# Side-chain swaps in an antibody Fv against a copper chaperone

The target is a copper chaperone from Bacillota, or possibly one domain of it. The site spans its N-terminal segment, part of a helix, a strand and nearby loops.

Target sequence: MKWEVSDLAREIFKVGGFFNDEHKVEIEDYLGQIDGVKKVQANLQEKTVTIDYSPSEVQSEWLAETLNSLGHDTNVLS

Starting Fv: VH: EVKLLESGPGLVQPSQTLSLTCTVSGFSLTDYAVSWVRQPPGKGLEWIAAIGRSGNTYYNSALKSRLSINRDTSKSQVFLKMNSLQTEDTAIYFCTRDNMDTLKFYWGPGTMVTVSS VL: DIQMTQSPPSLSASLGDKVTITCQASQDIDDDLAWYQQKPGKAPRQLIRYVSSRMLGTPSRFSGSGSGRDFSFSISNVASEDIASYYCLQAEGELTFGAGTKLEIK

Predicted structure:
């Protein structure tokens, strides 16, 4: 994309309750629908969810709360 | 809630200038780009112009000599002008809110413009 | 300018079929591609963004794949409500739609 692109941020969450590919699809579809989210990559082996997002539209804390509400309790690496 | 609503003259004559307005709500024009897209009856979609959140303007290169896009951010309105109308410019004209970071687009319902003698 | 070549221009399917529509870009557009459904008299409905990411409300039987210049959109288990025209959109440069594909159910 060549015009009107902002700086994106990336957050990696270590998540619980993540056991199979059905969870992977659920996580990626649900989070990908959020305004401000560009890309979601759930890694079943690592138990991580990587989210590229626009900080001006959504906060990482809200992304974490969304994962928690889906049953995938989170820790942010910092 | 994000909404866009197009308004225009409906019927215009060849060689005249088309003036369209997109009135938006649920977001600020300083936060998102707005595009115009048209569709001739029974044909495909053609992007024609955009105005970015910073006010930069972008035009379909085949049409740019006839186009002008402007906005009034305080009224939440985007304006499109197209000069030298021909019958081939008959189309439904849509405005869209563009998020170029996420590739999510919101569409208005469109307004029909008929160019006829 | 980036041209999008969409194929086929029309297709006819039976209920339950799998159908595939393709778009080829004239140059590399990375993953900056979306897919739209449009029913007569309505604004286009965005189904997929970034090649394969479904929008809210898009049934899982709609899918997209590809990268670079070559992209595919598939409908599995075609249903009567899928009668529509379908368009790809590239967003790497000037927004450009494919010419569209009309899907009919026989």
């Amino acid at each position: 994309m060549k015009w009107e692109v902002s700086d994106l941020a990336r957050e990696i969450f270590k998540v619980g309750g993540f056991f199979n590919d059905e969870h992977k699809v659920e996580i990626e579809d649900y989070l990908g629908q959020i305004d401000g989210v560009k890309k979601v990559q759930a890694n079943l082996q690592e138990k991580t969810v990587t989210i590229d997002y626009s900080p001006s539209e959504v906060q990482s804390e809200w992304l974490a709360e969304t994962l928690n509400s889906l049953g995938h309790d989170t820790n942010v690496l910092s | 809630e994000v909404k866009l609503l197009e308004s225009g003259p409906g019927l215009v004559q060849p060689s005249q200038t088309l003036s369209l307005t997109c009135t938006v709500s649920g977001f600020s024009l300083t936060d998102y780009a707005v595009s115009w897209v048209r569709q001739p009856p029974g044909k495909g979609l053609e992007w024609i112009a955009a105005i970015g959140r910073s006010g930069n303007t972008y035009y379909n290169s085949a049409l740019k000599s006839r186009l002008s896009i402007n906005r009034d951010t305080s009224k939440s309105q985007v304006f499109l002008k197209m000069n030298s109308l021909q019958t081939e410019d008959t189309a439904i004209y849509f405005c869209t809110r563009d998020n170029m970071d996420t590739l999510k687009f919101y569409w208005g319902p469109g307004t029909m413009v008929t160019v006829s003698s | 300018d980036i041209q999008m070549t969409q194929s086929p221009p029309s297709l006819s399917a039976s209920l339950g079929d799998k159908v595939t529509i393709t778009c080829q870009a004239s140059q590399d557009i990375d993953d900056d591609l979306a897919w739209y459904q449009q029913k007569p008299g309505k604004a286009p409905r965005q189904l997929i963004r970034y090649v394969s990411s479904r929008m809210l409300g898009t049934p899982s039987r709609f899918s997209g794949s590809g990268s670079g210049r070559d992209f595919s959109f598939s409908i599995s288990n075609v249903a009567s409500e899928d009668i529509a025209s379908y368009y790809c959109l590239q967003a790497e440069g000037e927004l450009t739609f494919g010419a569209g594909t009309k899907l009919e159910i026989k």

All structures and outcomes here are computed, so they are plausible estimates rather than measurements. Numbering is sequential along each chain and follows no antibody scheme. Binder residues are marked heavy or light, and unmarked residues belong to the target. Each candidate is compared with its parent, the best design so far.

## Heavy R53N and D101H

In silico, the affinity of the heavy R53N and D101H candidate declines. In the parent, heavy Arg53 in CDR-H2 forms a salt bridge with Glu4, while heavy Asp101 in CDR-H3 hydrogen-bonds to Ser6. The candidate cannot be placed reliably, so disruption of these contacts is only a possible cause.

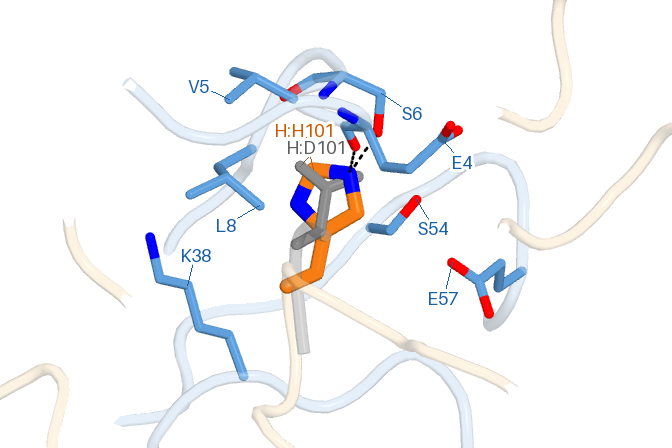
Heavy D101H near target Val5, Ser6, Leu8 and Glu57, with the old side chain gray, the new one orange and target residues blue. In every panel, a dashed line is a polar contact in that particular model; the text follows the consensus of the predictions, so the two can differ.

## Light R49D and M55T

Modeling suggests that, with light R49D and M55T, the binder loses affinity. Light Arg49, a framework residue, hydrogen-bonds to the backbone of Gly32, Val37 and Lys38, whereas light Met55 only grazes Gln33. No dependable pose emerges, but aspartate cannot donate hydrogen bonds as arginine does, which may explain the loss.

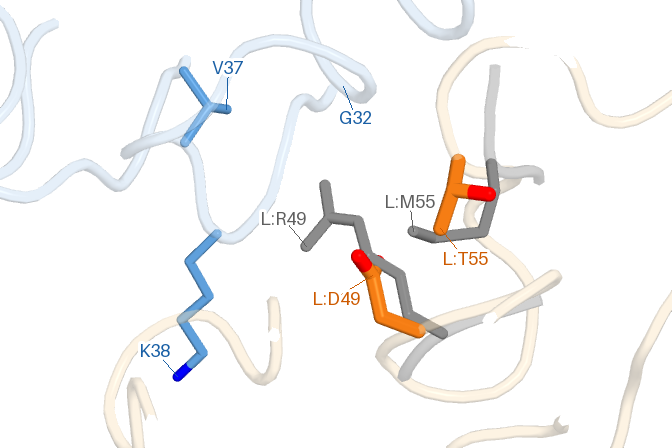
Light R49D and M55T with target Gly32, Val37 and Lys38.

## Heavy K104R and light E94G

The bottom line on heavy K104R with light E94G is improved predicted binding. In CDR-H3, heavy Lys104 bonds to the backbone of Gly32, Gln33 and Ile34. Arginine gives up Gln33 but reaches Asp35 and Val37, and its broad guanidinium group plausibly suits this run of carbonyls. Light Gly94 in CDR-L3 brushes Trp3, where glutamate had no stable contact. Neither swap is isolated, and both are carried forward.

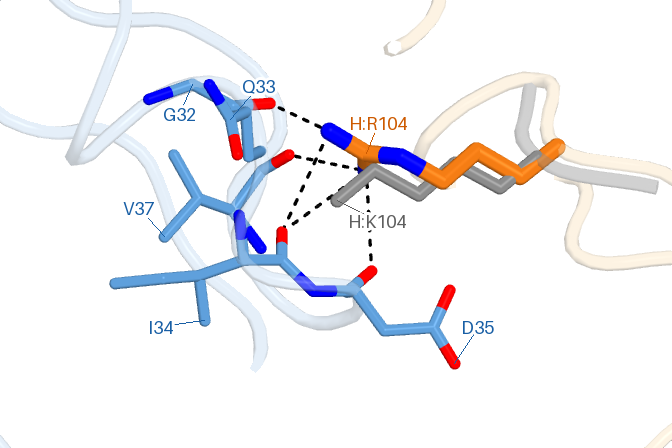
Heavy K104R with target Gly32 through Asp35 and Val37.

## Light S53Y and G93S

Here light S53Y and G93S are examined, and predicted binding is enhanced. Light Ser53 in CDR-L2 makes no lasting contact, whereas the longer tyrosine lies against Lys39 and hydrogen-bonds to the Val40 backbone. Light Ser93 merely skims Met1. The tyrosine's reach offers a possible explanation, though the swaps are not separated here. Both join the parent.

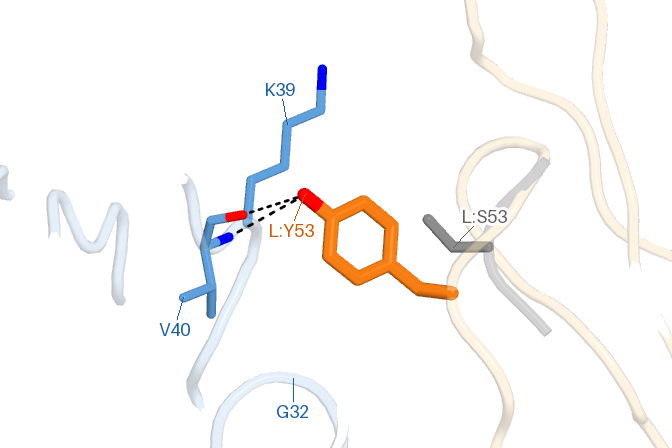
Light S53Y with target Gly32, Lys39 and Val40.

## Light R49N, Y53I and S93I

With light R49N, Y53I and S93I, computed affinity falls far below the parent's. The pose is too uncertain to supply new contacts. Asparagine is probably too short to replace the backbone bonds of light Arg49, and light Ile53 has no hydroxyl to offer Val40.

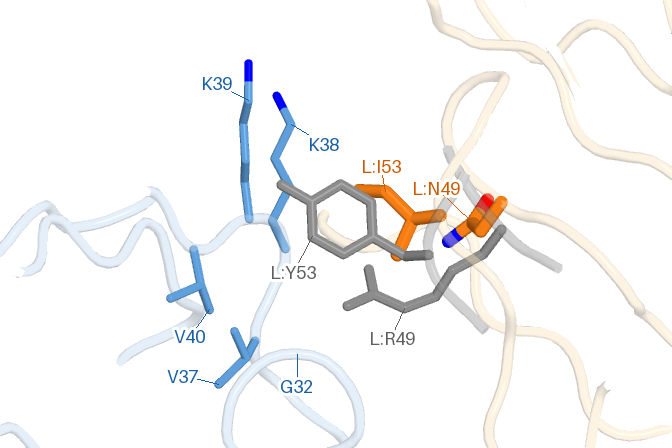
Light Y53I and R49N with target Gly32 and Val37 through Val40.

## Light R54Y

Modeling suggests that light R54Y costs the binder affinity. Light Arg54 in CDR-L2 forms a salt bridge with Asp29 on the helix, while tyrosine instead bonds to Gln33 through its own backbone. The heavy Arg104 bridge to Asp35 also disappears. A neutral ring seems a poor substitute for the charge pair.

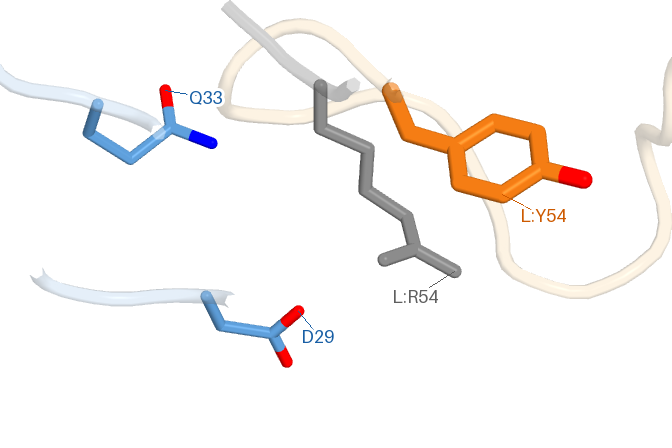
Light R54Y with target Asp29 and Gln33.

## Heavy Y58G and light E92Q

For heavy Y58G with light E92Q, the prediction is poorer binding. Heavy Tyr58 in CDR-H2 rests against Trp3, which glycine hardly reaches, and heavy Met100 and light Leu95 also lose their hold on it. Light Gln92 drops the parent's main-chain bond with Lys2. Looser burial of the tryptophan is one plausible cause.

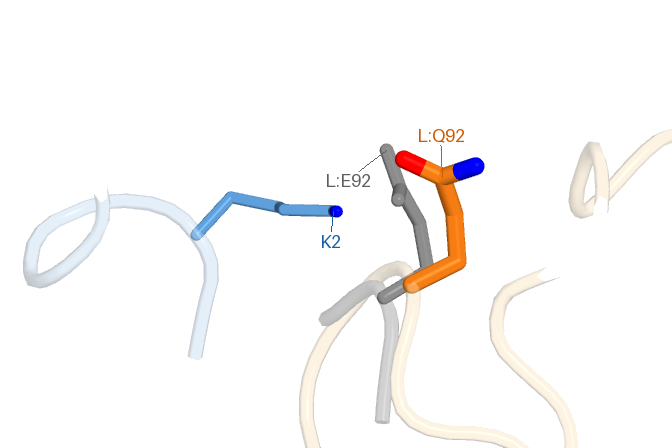
Light E92Q with target Lys2.

## Heavy A33G

Heavy A33G is examined alone, and it enhances modeled binding. Heavy Ala33 in CDR-H1 only grazes Glu4, and glycine makes no stable contact, so the benefit appears indirect. Heavy Trp47 now meets Met1, heavy Ser54 bonds to Glu4, and heavy Arg53 trades its Glu4 salt bridge for a hydrogen bond to Ser6. Removing the methyl group may let the target's N-terminal segment settle differently. The swap is kept.

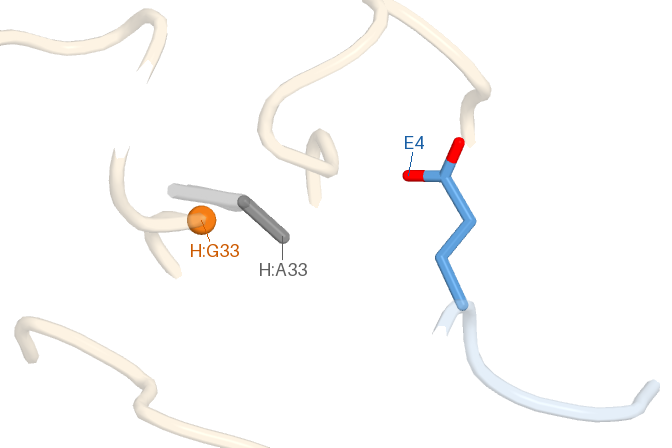
Heavy A33G with target Glu4.

## Heavy D31S, Y32K and N99D

In silico, heavy D31S, Y32K and N99D together improve affinity over the parent. Heavy Lys32 in CDR-H1 replaces tyrosine's hydrogen bond to Glu57 with a salt bridge. Heavy Asp99 gives up a hydrogen bond and puts a like charge near Glu57, while heavy position 31 stays out of contact. The new charge pair may outweigh that repulsion. All three swaps are carried forward.

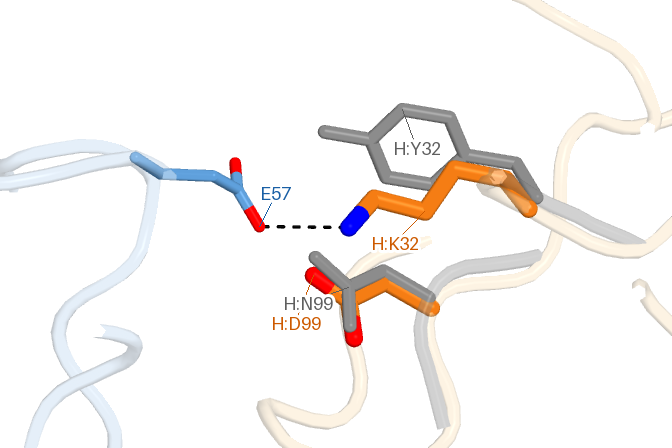
Heavy Y32K and N99D with target Glu57.

## Heavy T102H and light Y53Q

Modeling suggests that, with heavy T102H and light Y53Q, affinity drops sharply. Heavy Thr102 in CDR-H3 fits against Gly36, Val37 and Lys38, but histidine lies against Gly32 and Gln33 in a shifted pose that lacks the Glu57 salt bridge. Light Gln53 keeps the Val40 bond but leaves Lys39 for Glu28. Histidine may be too bulky for the original fit.

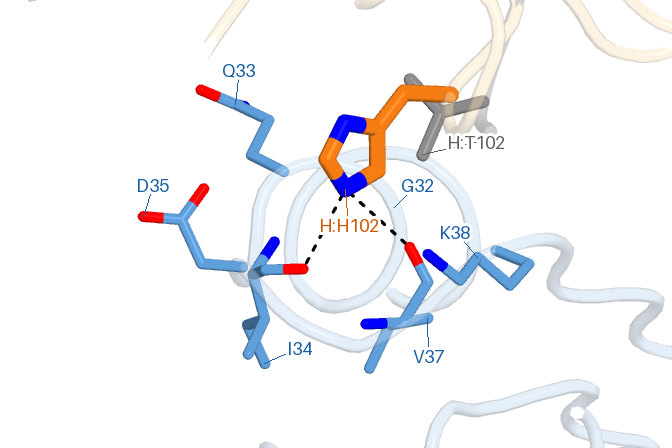
Heavy T102H with target Gly32, Gln33, Ile34 and Val37, the old binder laid onto the new pose.

## Heavy S31K and K32Y, light E92Y

The bottom line on heavy S31K and K32Y with light E92Y is much poorer predicted binding. Heavy Tyr32 reduces the Glu57 salt bridge to a hydrogen bond, and heavy Lys31 finds no partner. Light Tyr92 leans on Met1, but light Ala91 loses its backbone bond to Trp3. This fits a preference for heavy Lys32 without isolating it.

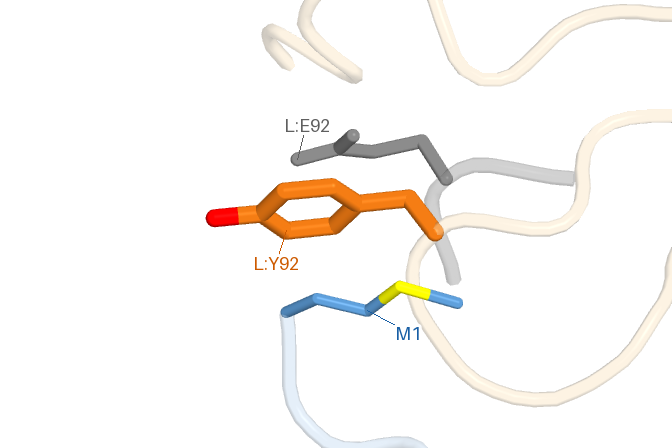
Light E92Y with target Met1.

## Light R54K and S93T

Here light R54K and S93T are examined, and computed binding is diminished. Light Lys54 keeps the positive charge yet loses the Asp29 salt bridge, and light Thr93 loses the bond that serine now makes to the Met1 backbone. Side-chain geometry seems to matter even in conservative swaps.

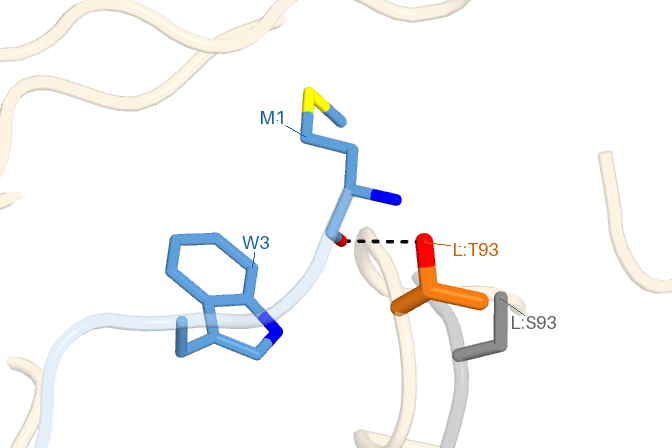
Light S93T with target Met1 and Trp3.

## Heavy R104K, light D31G and E92M

In silico, heavy R104K with light D31G and E92M lowers affinity steeply. Heavy Lys104 still bonds to the target backbone but lacks arginine's salt bridge with Asp35. Light Gly31 in CDR-L1 forfeits the bridge to Lys39, and light Tyr53 loses its Val40 bond. Light position 92 remains marginal. The polar losses probably add up.

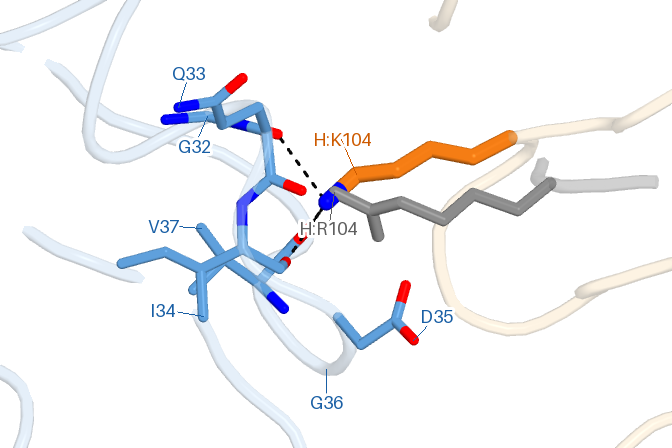
Heavy R104K with target Gly32 through Val37.

## Light Y53F

Modeling suggests that the binder loses affinity upon light Y53F. Phenylalanine still lies against Lys39 but cannot hydrogen-bond to the Val40 backbone. Because only the hydroxyl is removed, this candidate is good evidence that the bond contributes.

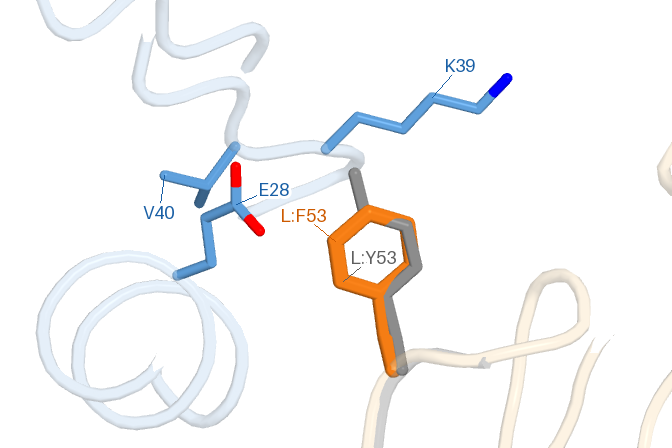
Light Y53F with target Glu28, Lys39 and Val40.

## Heavy D101E and light M55I

For heavy D101E with light M55I, the prediction is far weaker binding. Heavy Glu101 keeps the hydrogen bonds to Ser6, though it no longer nestles against that residue, and light position 55 still just skims Gln33. Farther away, light Ala91 and light Ser93 lose bonds to Trp3 and Met1 as contacts with Lys2 appear. These changes do not readily explain so large a loss.

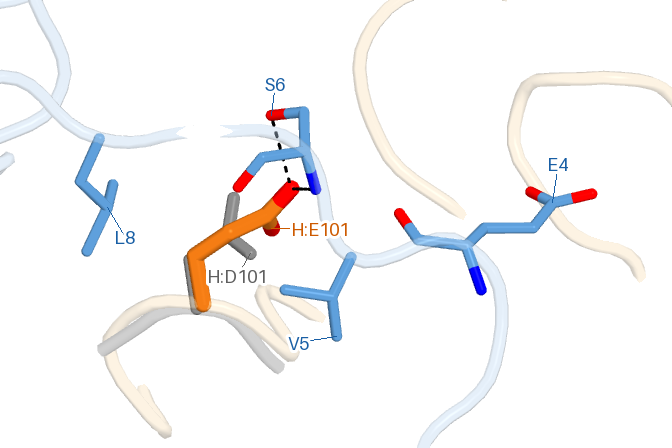
Heavy D101E with target Glu4, Val5, Ser6 and Leu8.

## Light Y53S, E92Y and G94E

Light Y53S, E92Y and G94E are examined together, and predicted binding is greatly diminished. Light Ser53 holds neither Lys39 nor Val40, and light Glu94 loses glycine's backbone bond to Trp3. Light Tyr92 gains a main-chain bond with Lys2, apparently too little to compensate.

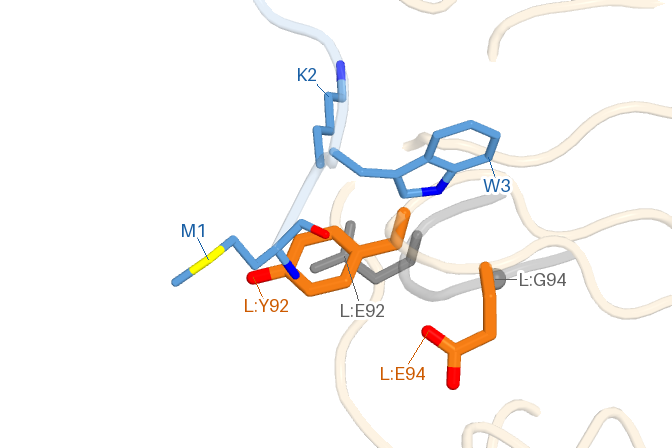
Light E92Y and G94E with target Met1, Lys2 and Trp3.

## Heavy D101S and light Y53Q

With heavy D101S and light Y53Q, computed affinity declines far below the parent's. Heavy Ser101 preserves the Ser6 hydrogen bonds but loses aspartate's close fit against Val5, Ser6 and Leu8. Light Gln53 only brushes Lys38 and Lys39 and misses Val40. Reduced packing at either position could contribute.

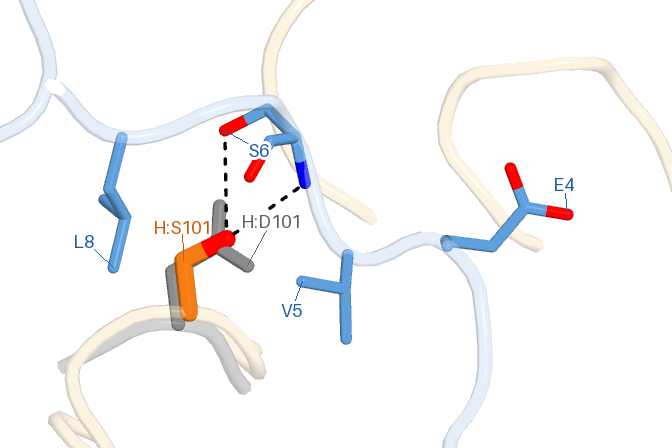
Heavy D101S with target Glu4, Val5, Ser6 and Leu8.

## Heavy Y106S

Modeling suggests that, upon heavy Y106S, the binder retains about the same affinity. Heavy Tyr106 in CDR-H3 hydrogen-bonds to Asp35, and serine makes no lasting contact. The bond appears dispensable, perhaps because heavy Arg104 also engages Asp35. The parent keeps its tyrosine.

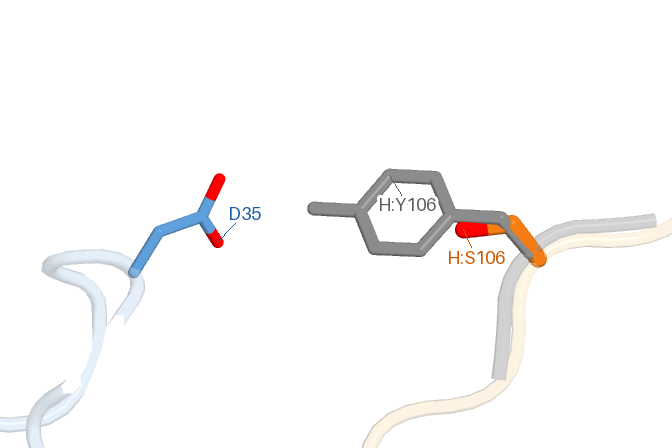
Heavy Y106S with target Asp35.

## The final design and what the target favors

The best design carries heavy D31S, Y32K, A33G, N99D and K104R with light S53Y, G93S and E94G. It is predicted to bind far better than the starting Fv, and its interface is modeled with confidence.

Final Fv: VH: EVKLLESGPGLVQPSQTLSLTCTVSGFSLTSKGVSWVRQPPGKGLEWIAAIGRSGNTYYNSALKSRLSINRDTSKSQVFLKMNSLQTEDTAIYFCTRDDMDTLRFYWGPGTMVTVSS VL: DIQMTQSPPSLSASLGDKVTITCQASQDIDDDLAWYQQKPGKAPRQLIRYVSYRMLGTPSRFSGSGSGRDFSFSISNVASEDIASYYCLQAESGLTFGAGTKLEIK

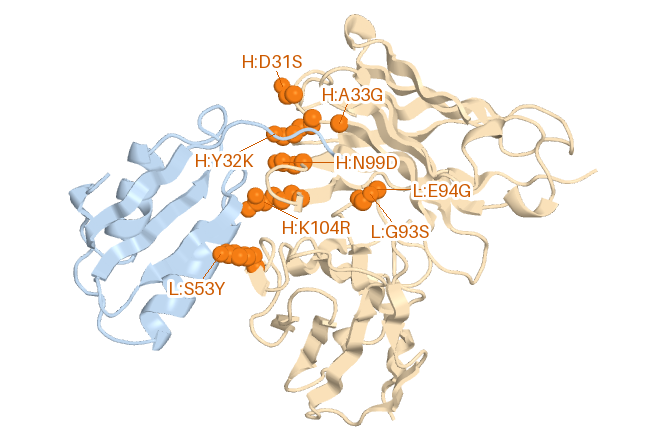
The final complex, with the target pale blue, the binder pale orange and side chains that differ from the start as orange spheres.

Along the target's helix, loop and strand, the predictions favor long hydrogen-bond donors that reach the backbone: arginine at heavy 104 and light 49, and tyrosine, with its hydroxyl, at light 53. They also favor matched charges, pairing light Arg54 with Asp29, heavy Lys32 with Glu57 and light Asp31 with Lys39.

At the target's N-terminus, they favor aromatic and hydrophobic side chains around Trp3, supplied by heavy Trp47, heavy Tyr58, heavy Met100 and light Leu95. Glycine suits heavy 33 and light 94, and aspartate at heavy 101 fits against Val5, Ser6 and Leu8.

The predictions argue against shortening the arginines, stripping the packing around Trp3, resizing heavy Asp101 or enlarging heavy Thr102. The preferences for heavy Gly33, light Tyr53 and light Arg54 rest on single swaps, while the others are inferred from combined swaps and modeled contacts.